Substitutions in a nanobody against a Bacillota anti-sigma factor antagonist

The target is an anti-sigma factor antagonist from a Bacillota bacterium.

Target sequence: MKIDVRVIGRVLVVDILGELDLNTAPSFRDVVEEQLDANPDINDILLVMRYVTFIDSSGLGVILGRYKRLRPHGGNVIVAAPSPQARKALELSGLAGIIPICDTEDEAWAKAVGV

Starting nanobody, numbered sequentially along the chain: EVQLVESGGGLVRAGGSLRLSCAASLRTFSGTITVMGWFRQDPGKEREFVAAILWSGGETSYPDSVKGRFTISKDNARNAVYLQMNNLKPEDTAVYYCAVAVIDRSRNRNLNYWGQGTQVTVSS

In silico complex, binder last:
Amino acid sequence: MKIDVRVIGRVLVVDILGELDLNTAPSFRDVVEEQLDANPDINDILLVMRYVTFIDSSGLGVILGRYKRLRPHGGNVIVAAPSPQARKALELSGLAGIIPICDTEDEAWAKAVGV
Amino acid sequence: EVQLVESGGGLVRAGGSLRLSCAASLRTFSGTITVMGWFRQDPGKEREFVAAILWSGGETSYPDSVKGRFTISKDNARNAVYLQMNNLKPEDTAVYYCAVAVIDRSRNRNLNYWGQGTQVTVSS
Repeated sequence: MKIDVRVIGRVLVVDILGELDLNTAPSFRDVVEEQLDANPDINDILLVMRYVTFIDSSGLGVILGRYKRLRPHGGNVIVAAPSPQARKALELSGLAGIIPICDTEDEAWAKAVGV
Repeated sequence: EVQLVESGGGLVRAGGSLRLSCAASLRTFSGTITVMGWFRQDPGKEREFVAAILWSGGETSYPDSVKGRFTISKDNARNAVYLQMNNLKPEDTAVYYCAVAVIDRSRNRNLNYWGQGTQVTVSS
């Protein structure tokens, strides 16, 4: 798994390549938590999942955990451009009912910045 | 490869209860379950999410329409999921589908499988 992060305004952009599973979910959590701790102004996380090859219960759980961290402060997690297989897992889990899932990064950006 | 065996549907009066069961057969499939859940569908409409449970952590999700009335549970040893439906209403009438999300390790992919559905009819 490769994970790239960048802060743009109040949005943490997270780009994930590879598997988000039992072996890699702790690294995803730790990287995101470090950024949130260092940048208290971050309101939203934009997850780019174009190259996520598959995701398991551990991966779904750490995404939900980041949503639960942001929700008390009015923040969101937004998924951008998920692979077809990642989209199926997100939808079956019911997360699609609480986390916006966008087909493109541009659409997700618009939701993250409120325009 | 993955087979889902559903049971427990039927006819019940409003205010009544039903318990749906679904077991996933993975015997010939080299993969692991990530999520199991239930969806329902009226004729001519899209399937509606009803309940799901994350397989390793056990976290559950429900839409507002069933929250507090329906409870999903699992039995990891049997690869089975159950839906306890209480205080049933005529609007709960639908075909209920069991669904499972798995990881196919041989192909490095997420796969979803669906049951054939079981009819639930709630009479007033």

All structures and changes in binding described here are computed predictions, with no measurement to confirm them.

The first candidate carries N108W in the binder's CDR3, where the asparagine rests against target F54. The predicted verdict on binding is that it worsens relative to the parent, meaning the best design so far, which here is the starting nanobody. No reliable bound arrangement emerges, so the contacts of W108 are unknown. A large aromatic ring might seem a natural partner for a phenylalanine, but it may not fit here.

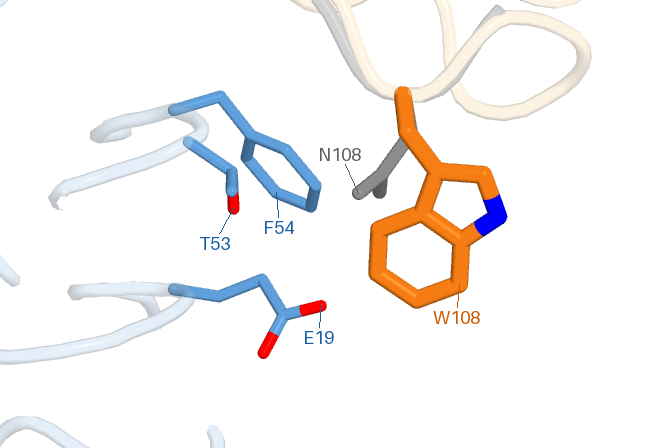
N108W laid onto the parent's pose, with the old side chain in gray, the new one in orange, and target E19, T53 and F54 in blue. Throughout, dashed lines are the polar contacts of just the one model drawn; the text counts only contacts that most of the models share.

N108V replaces the same asparagine beside target F54 with a small, branched hydrophobic residue. This variant's predicted binding also underperforms the parent's, and its placement on the target is again uncertain. Since valine is small, bulk alone cannot explain both results, and the loss of the polar amide may matter.

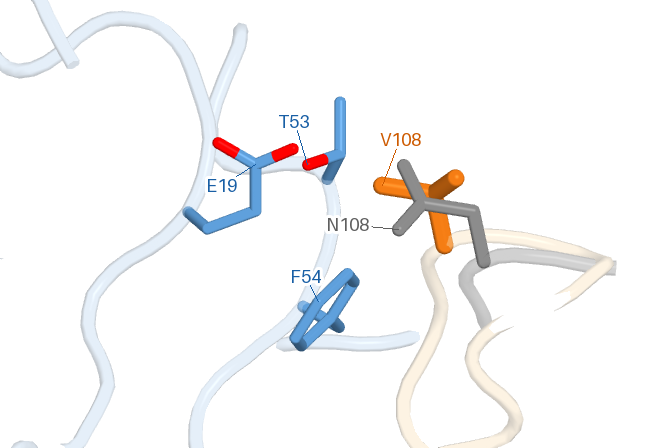
N108V superimposed on the parent's pose, near target E19, T53 and F54.

S61L changes a CDR2 serine that only grazes target S93. For binding to the target, the substitution is predicted to be beneficial. The leucine packs against target L64 and L95, probably covering a hydrophobic patch that the short, polar serine leaves unused. S61L is carried forward in the new parent.

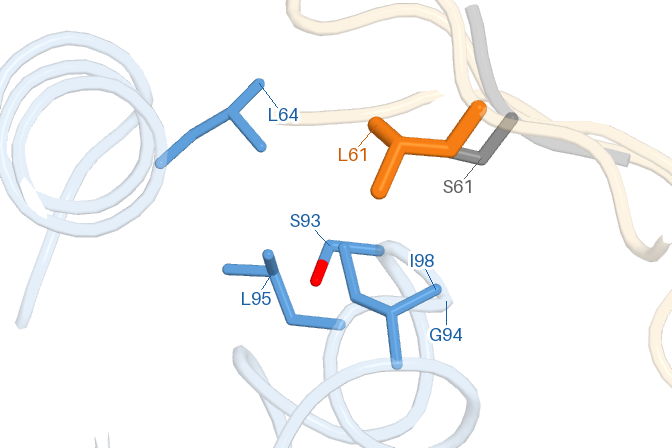
S61L with target L64, S93, G94, L95 and I98.

N110Y alters a CDR3 asparagine that lies against target F54 and hydrogen bonds to the backbone of target I55. Given this substitution, computed binding drops sharply. The complex is too uncertain to assign new contacts. A hydrogen bond to backbone demands a precise distance and angle, which the much longer tyrosine may struggle to meet without displacing its own loop.

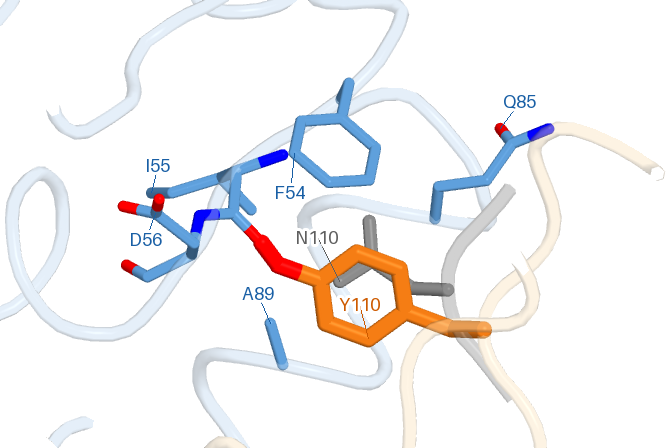
N110Y with target F54, I55, D56, Q85 and A89.

N112R replaces another CDR3 asparagine, which hydrogen bonds to the backbone of target K88 and packs against target K88 and L92. The binder bearing it is expected to engage the target far less tightly than the parent does. No dependable pose is found, but a long, positively charged side chain is plausibly a poor neighbor for a lysine and a leucine.

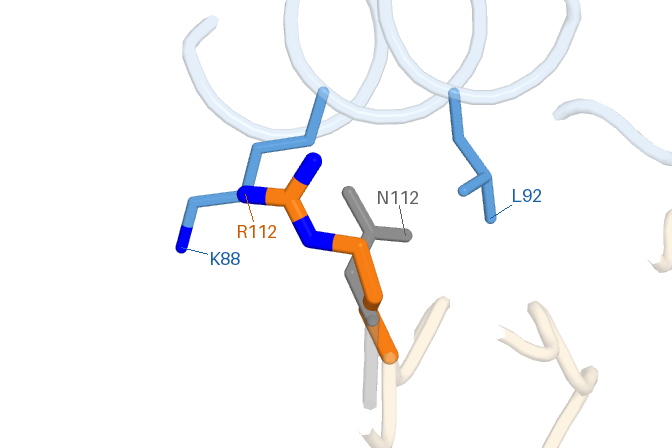
N112R beside target K88 and L92.

L54V+N108P shortens a CDR2 leucine that touches target L60 and puts proline in place of the asparagine next to target F54. Bearing both substitutions, the binder is predicted to bind much less strongly, and its position on the target is unresolved. Valine may fall short of target L60, and proline may distort CDR3, but the two effects cannot be separated.

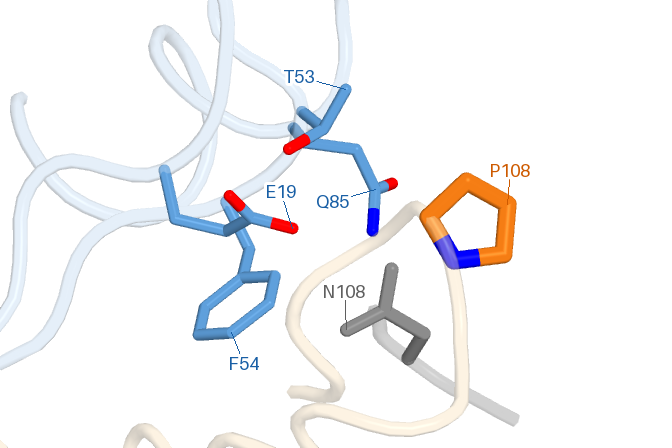
N108P laid onto the parent's pose, with target E19, T53, F54 and Q85.

N108D turns the amide that contacts target F54 into a carboxylate. The computed verdict on binding is steady, and the parent is retained. The aspartate still rests on target F54. It has nearly the same shape as asparagine, which suggests that this position values a compact polar side chain and tolerates a negative charge.

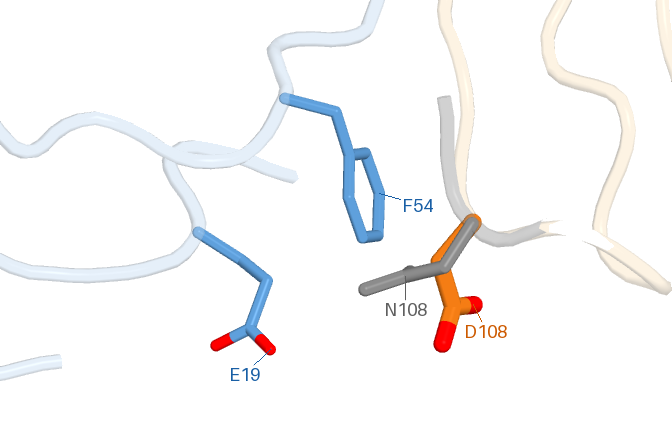
N108D beside target E19 and F54.

L61S+N110I removes the leucine that meets target L64 and L95, along with the asparagine that touches target F54 and bonds to the target I55 backbone. This variant's modelled binding falls far below the parent's, with no trustworthy pose. The reversion gives up an earlier gain, and an isoleucine side chain cannot form hydrogen bonds. Both probably contribute, in unknown proportions.

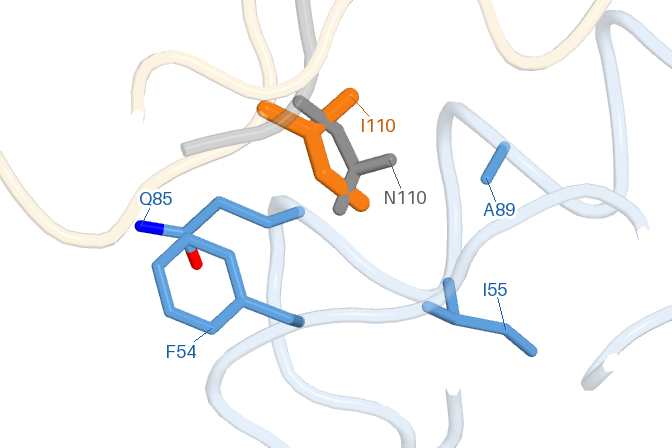
N110I with target F54, I55, Q85 and A89.

A52Q lengthens a CDR2 alanine that sits against target S93. For binding, the substitution is predicted to be very harmful. The glutamine's contacts cannot be established. An alanine that already touches the target often marks a place where the surfaces approach closely, so crowding is a likely cause.

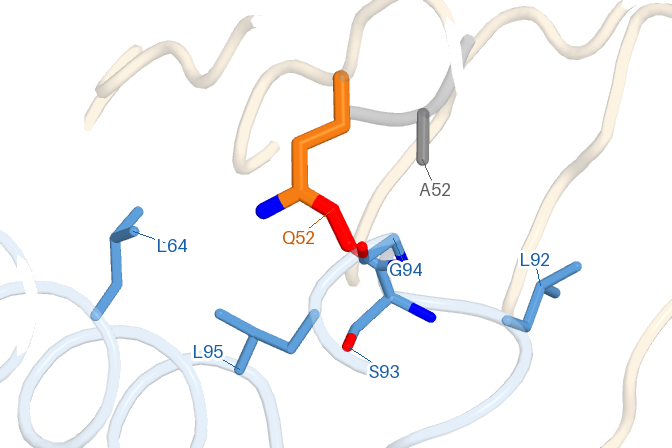
A52Q with target L64, L92, S93, G94 and L95.

S56T+I103R changes two loops. In CDR2, S56 hydrogen bonds to target S57 through both backbone and side chain, while in CDR3, I103 packs against target F54 and D56. Given this pair, predicted binding drops steeply, and no clear bound arrangement remains. Arginine could in principle pair with target D56, but it may cover the neighboring aromatic ring poorly. Threonine's extra methyl group could also disturb the hydrogen bonds, so neither substitution can be blamed alone.

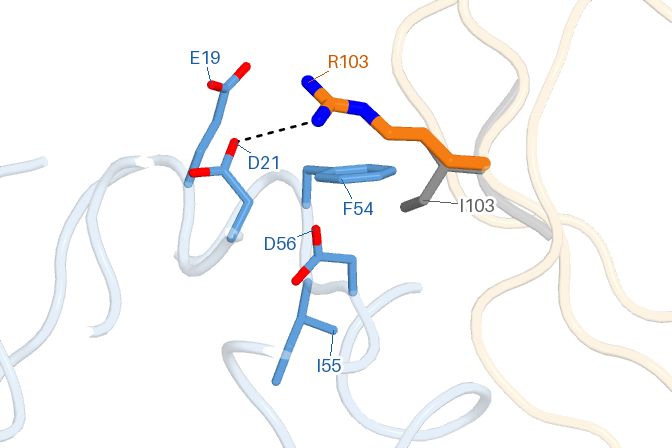
I103R with target E19, D21, F54, I55 and D56.

E59G removes a CDR2 side chain that leans on target L64. The binder bearing it is expected to engage the target less tightly than the parent does. Glycine makes no lasting contact, and a hydrogen bond from binder S56 to target S57 also disappears. The glutamate's methylene groups probably supply useful packing, and glycine may additionally loosen the loop.

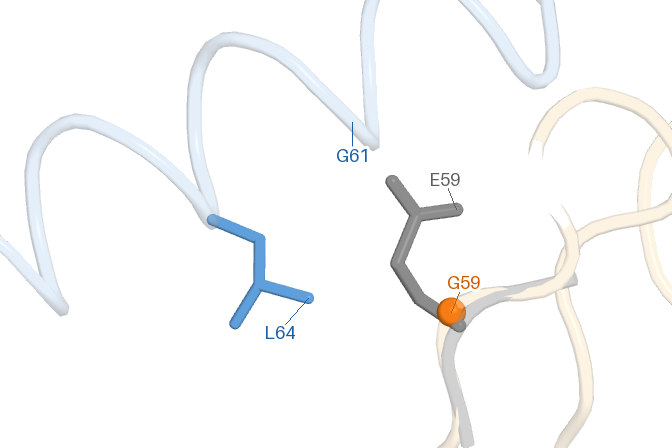
E59G near target G61 and L64.

I103Y+N110H introduces two rings into CDR3. Both original residues touch target F54, with the isoleucine also meeting target D56 and the asparagine bonding to the target I55 backbone. Bearing these substitutions, the binder is computed to bind far less strongly. It cannot be placed with confidence. The rings may crowd target F54, or histidine may miss the backbone bond, but this candidate isolates neither effect.

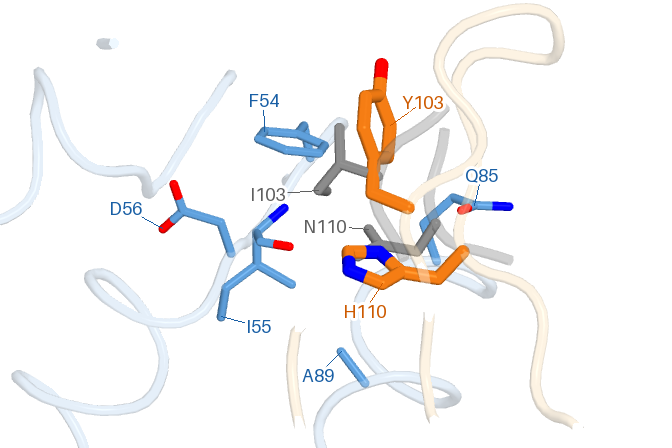
I103Y+N110H with target F54, I55, D56, Q85 and A89.

E59N exchanges the glutamate on target L64 for a shorter, neutral residue. The verdict on predicted binding is about level, so the parent stays. Asparagine keeps the contact with target L64, although the hydrogen bond from binder S56 to target S57 is lost, just as with glycine. The comparison suggests that the cost of E59G comes from lost packing or added flexibility, more than from losing that bond or the charge.

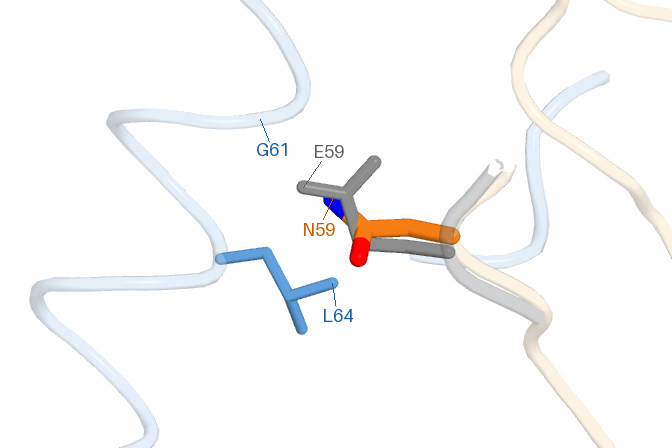
E59N near target G61 and L64.

I103L+N112I swaps the isoleucine on target F54 and D56 for its isomer, and replaces the asparagine that touches target K88 and L92 and bonds to the backbone of that lysine. This variant's predicted binding outperforms the parent's by a wide margin. Binder L103 now packs against target F54, while binder I112 lies against target K88 and L92 without the hydrogen bond. Elsewhere, binder V35 reaches target L60, and binder T34 and W55 recover backbone hydrogen bonds to target S57 seen in the starting design. Isoleucine may suit the target's leucine and the hydrocarbon part of its lysine, and the binder may seat better overall, but the credit belongs to the pair. Both join S61L in the new parent.

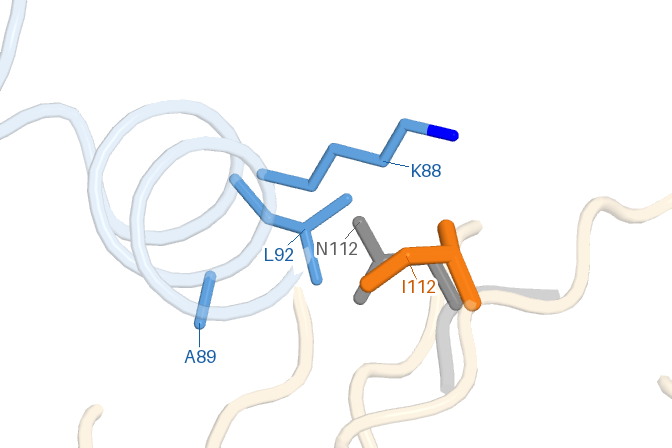
N112I with target K88, A89 and L92.

T34I changes a CDR1 threonine that contacts target D56, S57 and L60 and uses its backbone to hydrogen bond to target S57. For binding, the substitution is computed to be beneficial. Isoleucine keeps the backbone bond and the packing on target D56 and S57, but no longer meets target L60. These contacts do not explain the gain, though a larger side chain with similar branching may fill the space better. T34I is carried forward.

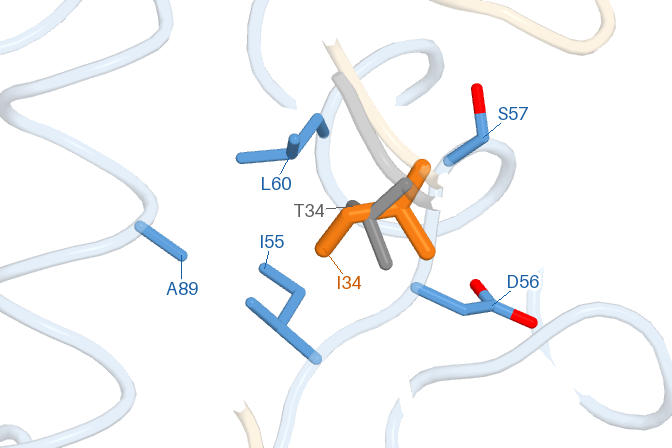
T34I with target I55, D56, S57, L60 and A89.

R105S shortens a CDR3 arginine that only brushes target F54 and D56. Given this substitution, modelled binding drops. The serine has no persistent contact with the target. So little packing is lost that charge is a plausible explanation, since arginine can attract acidic residues such as target D21 and D56 without pressing against them.

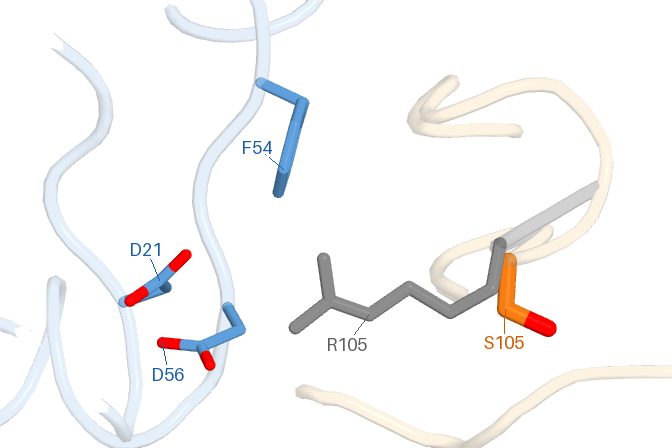
R105S with target D21, F54 and D56.

G57H adds a side chain to a CDR2 glycine that lies at the very edge of contact with target S57. The binder bearing it is predicted to engage the target about as tightly as the parent does, and the substitution is not kept. Histidine finds no steady partner on the target and probably points into solvent.

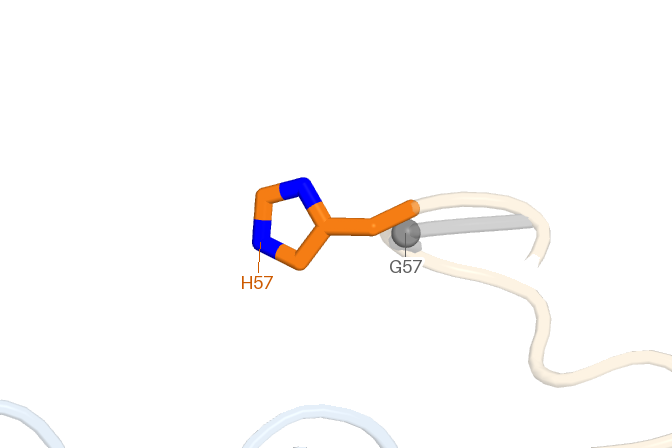
G57H, with no target residue close enough to be drawn.

N108I puts isoleucine in place of the asparagine against target F54. Bearing this substitution, the binder is expected to bind much less strongly. The isoleucine still touches target F54, so the contacts alone do not account for the loss. Together with the tryptophan, valine and aspartate results, it suggests that a small polar residue here supports the shape or solvation of CDR3.

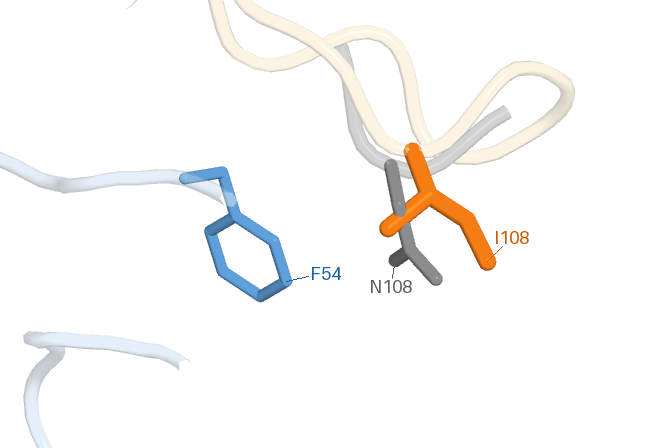
N108I beside target F54.

I34T+N110Y reverts the isoleucine that packs against target D56 and S57 and makes a backbone bond to the latter. It also replaces binder N110, which in this parent touches target F54, I55 and Q85, bonds to the target I55 backbone, and bonds through its own backbone to target Q85. The predicted verdict is that binding worsens greatly. Binder T34 now only skims target S57, while binder Y110 retains a bond to the target I55 backbone and meets target A89 but loses the asparagine's other contacts. Binder V35 also parts from target L60, and binder A99 from target L92. The tyrosine may wedge the surfaces apart, consistent with the earlier result for N110Y alone, although undoing T34I probably costs something too.

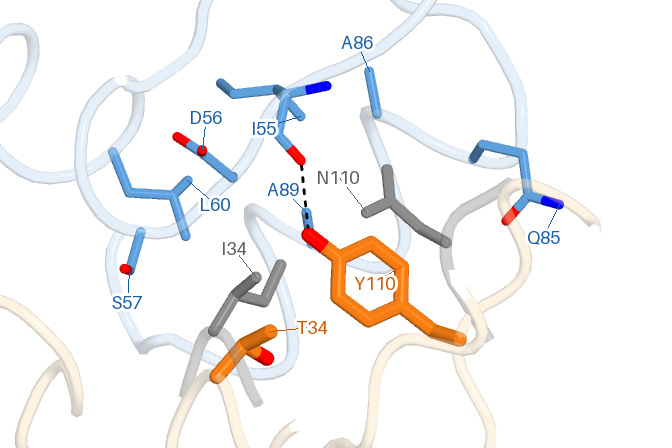
I34T+N110Y with target I55, D56, S57, L60, Q85, A86 and A89.

The best design overall is T34I+S61L+I103L+N112I. It is predicted to bind far better than the starting nanobody, and its interface is modelled with confidence.

Final sequence: EVQLVESGGGLVRAGGSLRLSCAASLRTFSGTIIVMGWFRQDPGKEREFVAAILWSGGETLYPDSVKGRFTISKDNARNAVYLQMNNLKPEDTAVYYCAVAVLDRSRNRNLIYWGQGTQVTVSS

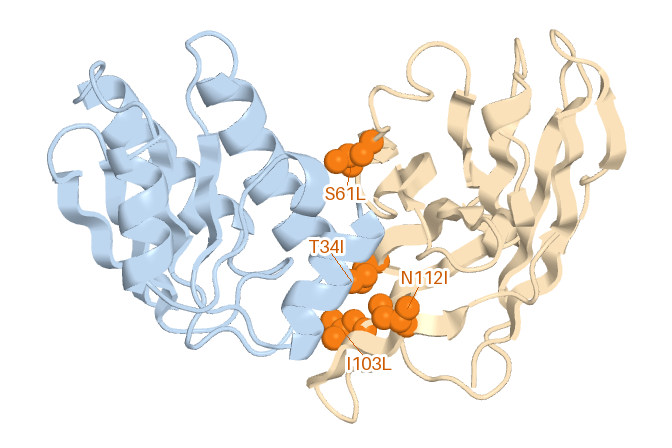
The final complex, with the target in pale blue, the binder in pale orange, and the side chains changed by T34I+S61L+I103L+N112I as orange spheres.

Against this target, the predictions favor a binder that covers the hydrophobic faces of its helices with well-fitted nonpolar side chains. Target L92 is surrounded by binder V35, F39, A99, A101 and I112, target L60 meets binder V35 and L54, and target L64 and L95 reward a leucine at binder position 61. Isoleucine is favored over threonine at binder position 34, and binder L103 and I112 are favored as a pair.

The favored polar contacts center on the target stretch from F54 to S57. Binder I34, W55 and S56 make backbone hydrogen bonds to target S57, and binder N110 bonds to target I55 and Q85. Every candidate that replaces N110 is predicted to bind far worse, though only tyrosine is tested alone. Elsewhere on the binder, the predictions prefer asparagine or aspartate at 108, arginine over serine at 105, a small residue at 52, and a side chain at 59 that reaches target L64, whether charged or neutral.

On the same predictions, the binder should avoid hydrophobic residues at 108, tyrosine at 110, glutamine at 52, arginine at 112 and glycine at 59. Added hydrophobic surface appears to help where it fits the target's own, provided the compact polar residues around target F54 stay in place.